# Designing a nanobody against a Wolbachia ankyrin repeat protein

The target is an ankyrin repeat domain-containing protein from an unclassified Wolbachia.

Target sequence, possibly a single domain: MNRFVTPQYFYRLINFRDQSSESTLLHQAVISNNTDAIEALLKYGANPLLKNKEGNIPLDLAQGNAREALIQSMKDQAQSKKKKVLDVIV

Starting nanobody, numbered sequentially along the chain: QVQLQESGGGLEQAGDSLRLSCAASGLTSSIYAMGWFRQAPGKEREFVAYIFSPGGSTYYTNSVKGRFTISRDNAKNTVYLQMNSLKPEDTAVYYCARFDFYDYGGYPEYYDYWGQGTQVTVSS

The two are predicted to dock like this:
Amino acid sequence: MNRFVTPQYFYRLINFRDQSSESTLLHQAVISNNTDAIEALLKYGANPLLKNKEGNIPLDLAQGNAREALIQSMKDQAQSKKKKVLDVIV
Amino acid sequence: QVQLQESGGGLEQAGDSLRLSCAASGLTSSIYAMGWFRQAPGKEREFVAYIFSPGGSTYYTNSVKGRFTISRDNAKNTVYLQMNSLKPEDTAVYYCARFDFYDYGGYPEYYDYWGQGTQVTVSS
């Protein structure tokens, strides 16, 4: 009975934007300095370029350890995508 | 593989409170989203609230913000929906849902699990 869950609904779930603030889970994880959440969210499809109502992406709000974790996780995802492309070509 | 057991539904008056529970059993992921959807008669199932792990961040649909609170007890593998200031438009079957995330050799996947639903009826 899994007809109610589609790929686009799943990606909407991770990337839900609060209707008031337009913040995502990734914005919240960054503000709370939760590095485990930052890594997991990016790995499972959080879009780090979504702007909240004030025009800020998560990186604009990130400080200290959260900023380092966000940058490193974004680099890790970019490298993973490059490896997948190379694996297909090779 | 994962089984969800909801409880706590019932008949309430407008303005009253009700608490739903959902216990997960079986082989679960430590990376998950778990929460509640609801379906009123003749309408599509709609999102209500969820908690994401790791971190415990929460998200609510706008119509329940400030009235409903989702929480969890990790030792019991259970989430709760505290529903305050109930309105007749909250009348629906409430489904517990869980989305477990896995990484299979660099390929992220998820499995979704659903409870059987519990009826909440709010009369004016």

All structures and binding effects here are computed estimates that experiments would have to confirm.

## CDR1 and CDR3

Q: Binder A33 in CDR1 grazes target L13, and binder Y102 in CDR3 grazes target Y44. How does A33→F/Y102→L change binding?

A: It boosts predicted binding, and this design becomes the reference for further mutations. F33 rests against target L13, I14 and L25, while L102 still only brushes Y44. The new ring probably covers a hydrophobic patch, although this design cannot separate the two mutations.

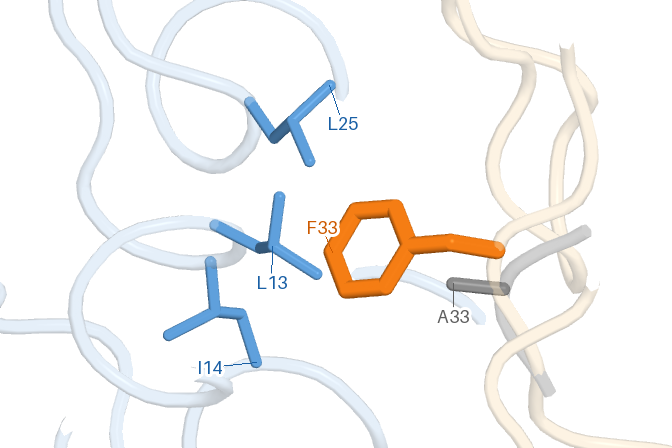
A33→F beside target L13, I14 and L25, with the old side chain gray, the new one orange and target residues blue. These views use one predicted model apiece and draw its polar contacts as dashes; a bond that most other predictions lack is treated as absent in the text.

Q: Binder Y111 lies against target R3. What verdict would you give Y111→L?

A: Neutral; modelled binding is flat, and the reference stays. L111 only skims target F4, suggesting that the ring contributes little here.

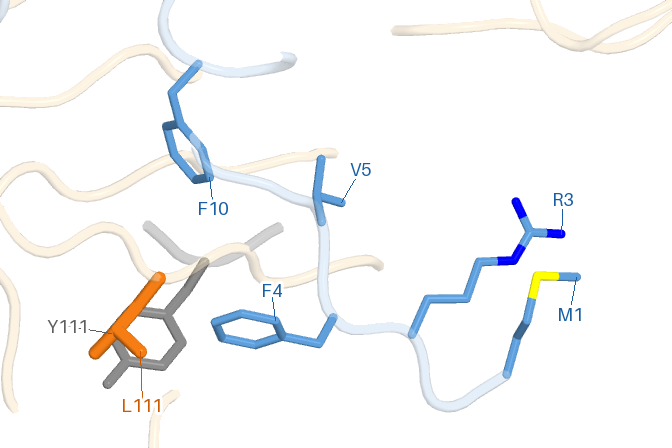
Y111→L with target R3, F4 and V5.

Q: Binder L102 brushes target Y44, while binder Y104 has no lasting contact. Verdict on L102→P/Y104→R?

A: Predicted neutral, so neither is kept. The binder shifts, the P102 backbone hydrogen-bonds to target Y44, and R104 finds no steady partner. Gains and losses elsewhere may cancel.

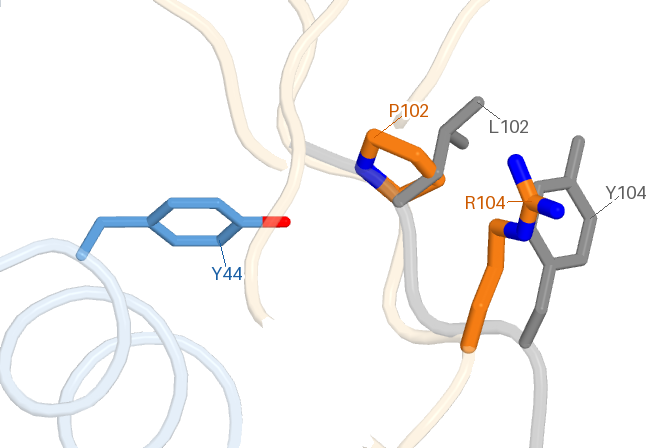
L102→P/Y104→R with target Y44, the old binder overlaid on the new pose.

Q: Binder F33 covers target L13, I14 and L25. Is F33→V predicted to bind better?

A: No, predicted worse. V33 scarcely reaches target I14. Valine, like the original alanine, seems too short to span this patch.

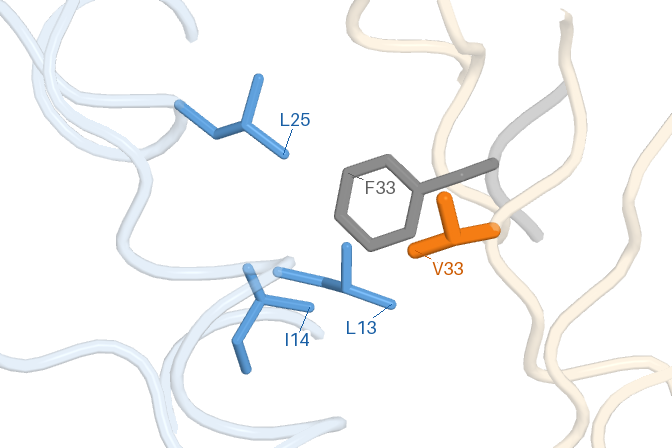
F33→V with target L13, I14 and L25.

Q: Binder F33 sits on that patch, and binder S57 in CDR2 lightly touches target L25 and Q28. Would F33→V/S57→D make the binder better?

A: Probably not; it is predicted to be far worse. No reliable bound arrangement emerges. Since valine alone costs less, aspartate may add a penalty by bringing charge near a hydrophobic surface.

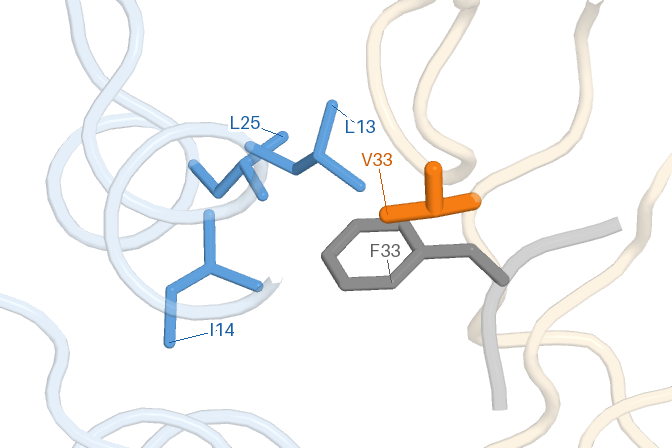
The F33→V mutation beside target L13, I14 and L25.

Q: Binder F99 contacts target Y9, F10 and L13, and binder Y111 contacts target R3. How does F99→P/Y111→K change binding?

A: It sharply erodes predicted binding, and the binder cannot be placed with confidence. Proline removes an aromatic ring and may distort CDR3, but lysine could share the blame.

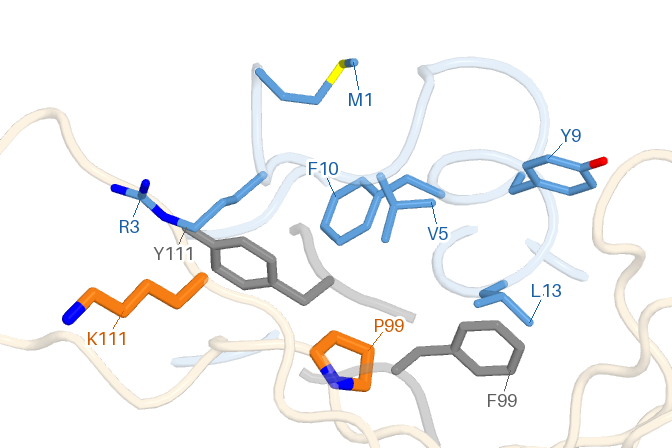
F99→P/Y111→K with target R3, Y9, F10 and L13.

## CDR2 and the target helices

Q: Binder G55 grazes target N34, binder S57 grazes target L25 and Q28, and binder Y59 lies on target F16, R17 and D18. What verdict would you give G55→F/S57→F/Y59→K?

A: Favourable; predicted binding goes up, making this the reference. F55 meets target D36, A37 and A40, and F57 covers target L25, Q28, A29 and A37. K59 lies along target F16 and L25 and hydrogen-bonds to the target S23 backbone. Burying more helix surface plausibly helps, though no single mutation can take the credit.

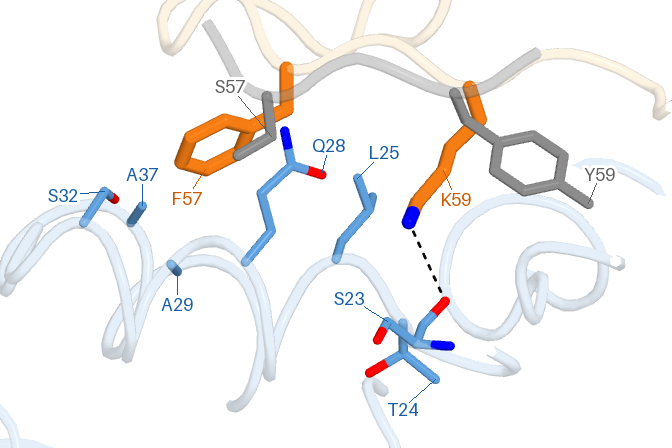
S57→F/Y59→K with target S23, L25, Q28, A29 and A37.

Q: Binder F57 covers target L25, Q28, A29 and A37. Verdict on F57→Y?

A: Strongly detrimental in the prediction. Of those partners, Y57 keeps only L25 and Q28, and binder K59 loses its bond to target S23. The added hydroxyl probably fits poorly against the two alanines.

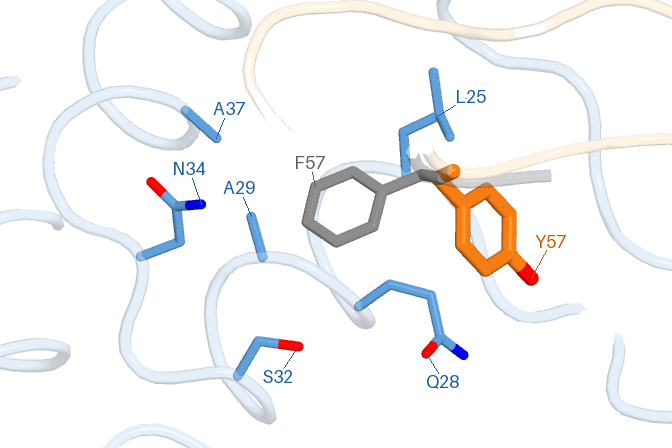
F57→Y with target L25, Q28, A29 and A37.

## The target's N-terminal segment and neighbouring surfaces

Q: Binder Y113 rests on target N2. Is Y113→D predicted to bind better?

A: No, predicted comparable, so it is set aside. D113 forms a salt bridge with target R3, which may simply offset the lost packing.

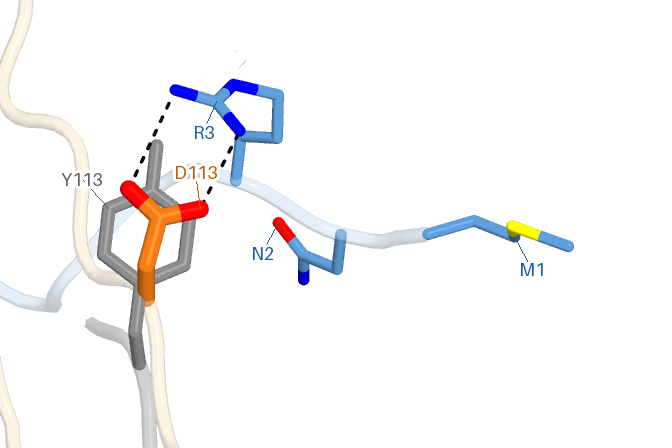
Y113→D with target M1, N2 and R3.

Q: In this reference, binder Y111 leans on target N2. Would Y111→L make the binder better?

A: Probably, yes; predicted binding improves, and this becomes the reference. L111 has no stable contact, so its own interactions do not explain the gain. Elsewhere, binder K59 gains a salt bridge to target D18, and binder F37 reaches target L13. The same mutation is neutral in the earlier reference, so its effect appears to depend on the surrounding sequence.

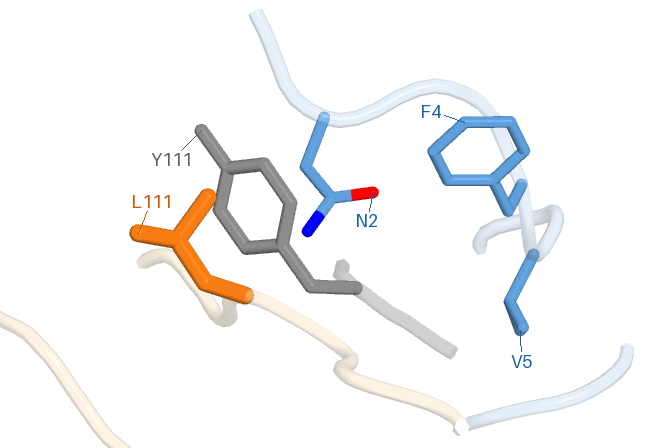
Y111→L with target N2, F4 and V5.

Q: Binder F33 covers target F10, L13, I14 and L25, and binder F101 touches target F10, I14 and Y44. Binder K59 lies along target F16, T24 and L25, with polar links to D18, S23 and Q28. How does F33→Y/K59→W/F101→L change binding?

A: It greatly erodes computed binding. Y33 keeps its packing and hydrogen-bonds to the target I14 backbone, but W59 loses all three polar links and L101 no longer reaches target I14. Those losses may dominate, though the mutations are not tested separately.

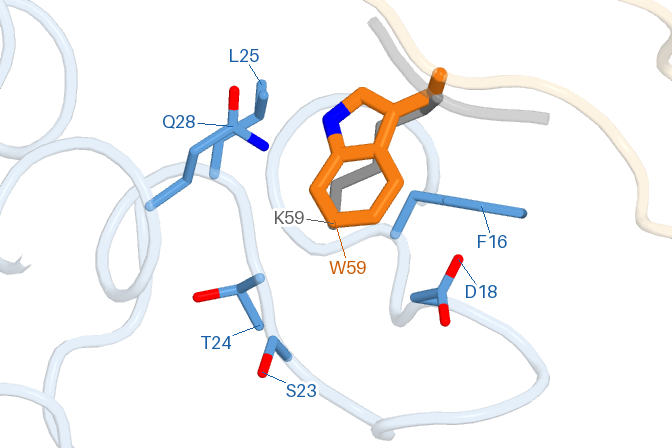
K59→W with target F16, D18, S23 and Q28.

Q: Binder D112 touches target F4 and V5 and hydrogen-bonds to the V5 backbone. What verdict would you give D112→W?

A: Unfavourable; predicted binding falls steeply. W112 contacts target V5, F10 and L13, but the hydrogen bond disappears, the binder shifts, and its F33 loses target L13. The bulky ring probably disturbs the wider fit.

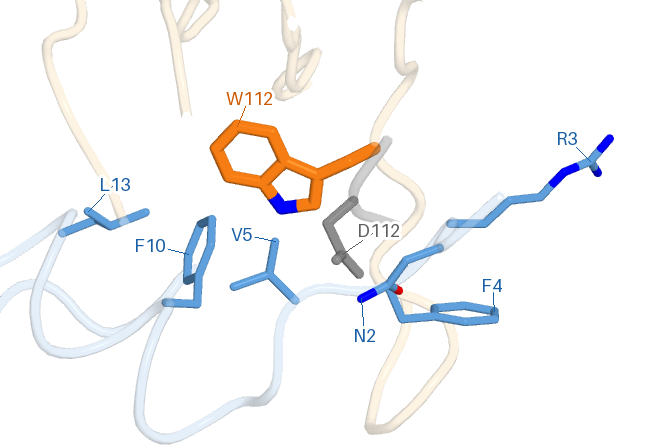
D112→W with target F4, V5, F10 and L13.

Q: Binder Y110 contacts target V5, P7 and F10 and hydrogen-bonds to the V5 and T6 backbone. Binder L111 has no steady partner. Verdict on Y110→F/L111→Q?

A: Predicted beneficial, and both join the reference. F110 lies against target R3, V5, T6, P7 and F10 and makes a backbone hydrogen bond with R3. Q111 bonds to the target N2 backbone, and binder E109 gains a salt bridge to target R3. Together the mutations seem to secure the target's N-terminal segment.

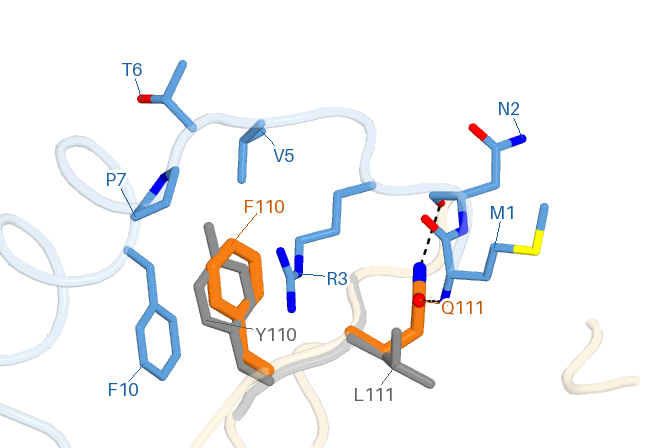
Y110→F/L111→Q with target N2, R3, V5, T6, P7 and F10.

Q: Binder F110 spans target R3, V5, T6, P7 and F10. Is F110→N predicted to bind better?

A: No, predicted far worse. N110 merely brushes target V5, and the links from binder E109 and Q111 vanish. A small polar side chain apparently cannot replace the hydrophobic bulk.

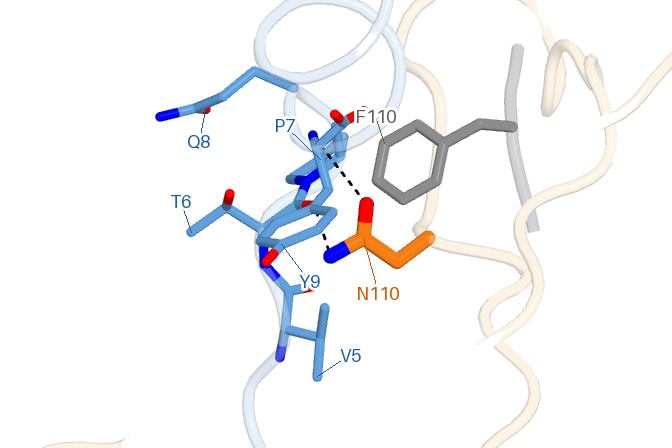
F110→N with target V5, T6 and P7, the old binder overlaid on the new pose.

Q: Starting again from binder F110 on those five target residues, would F110→I make the binder better?

A: Probably not; predicted binding looks unchanged, and F110 stays. I110 settles against target F10 and Y44. The links from binder E109 and Q111 vanish here too, suggesting that hydrophobic packing can make up for them.

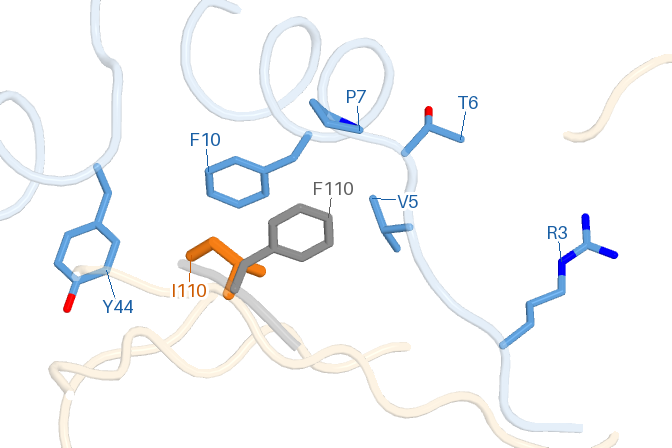
F110→I with target R3, V5, F10 and Y44.

Q: Binder F57 now contacts target Q28, A29 and S32, and binder P108 contacts target K43 and Y44. How does F57→I/P108→Q change binding?

A: It severely erodes predicted binding. I57 touches target L25, Q28 and A29, and Q108 keeps proline's partners, but the salt bridges from binder K59 and E109 are lost. Losing either the flat ring or proline's rigidity could be responsible.

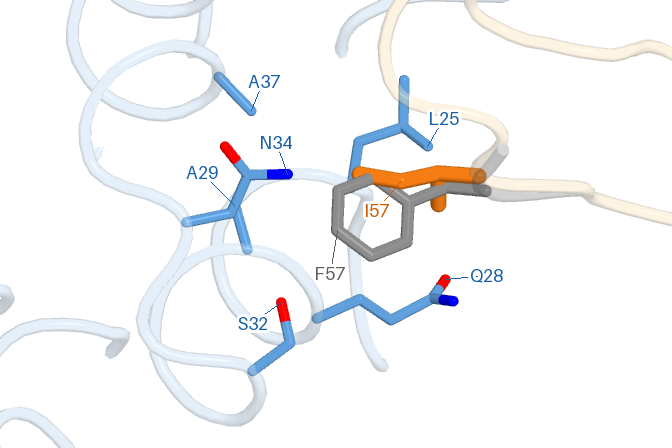
F57→I with target L25, Q28, A29 and S32.

## The whole interface

The best design carries A33→F/G55→F/S57→F/Y59→K/Y102→L/Y110→F/Y111→Q. It has a confidently modelled interface and is predicted to bind far better than the start.

Its sequence: QVQLQESGGGLEQAGDSLRLSCAASGLTSSIYFMGWFRQAPGKEREFVAYIFSPFGFTKYTNSVKGRFTISRDNAKNTVYLQMNSLKPEDTAVYYCARFDFLDYGGYPEFQDYWGQGTQVTVSS

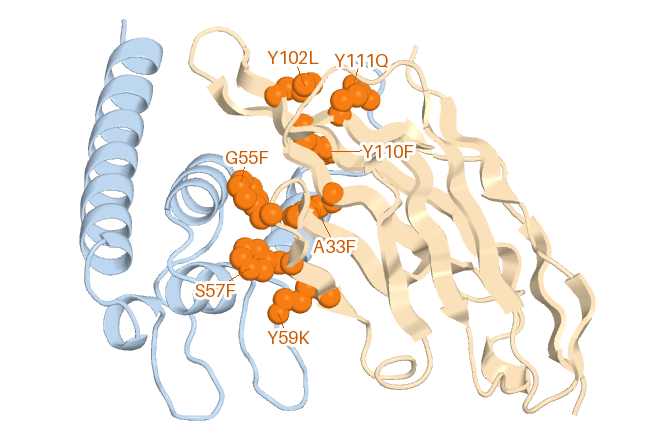
The final complex, with the target pale blue, the binder pale orange and mutated side chains as orange spheres.

The predictions favour broad hydrophobic coverage. Binder F33, F99 and F101 together cover target F10, L13, I14, L25 and Y44, while binder F55 and F57 lie against the helices around target A37 and A29. Binder position 110 suits a sizeable hydrophobic residue, either phenylalanine or isoleucine. Polar contacts complete the fit, with binder K59 pairing with target D18 and binder D112 bonding to the target's N-terminal backbone.

Single mutations in the binder argue against a short side chain at 33, tyrosine at 57, asparagine at 110 and tryptophan at 112. Aspartate at 57 also looks costly. The case for keeping K59, F99, F101 and P108 is less direct, since they change only alongside other residues.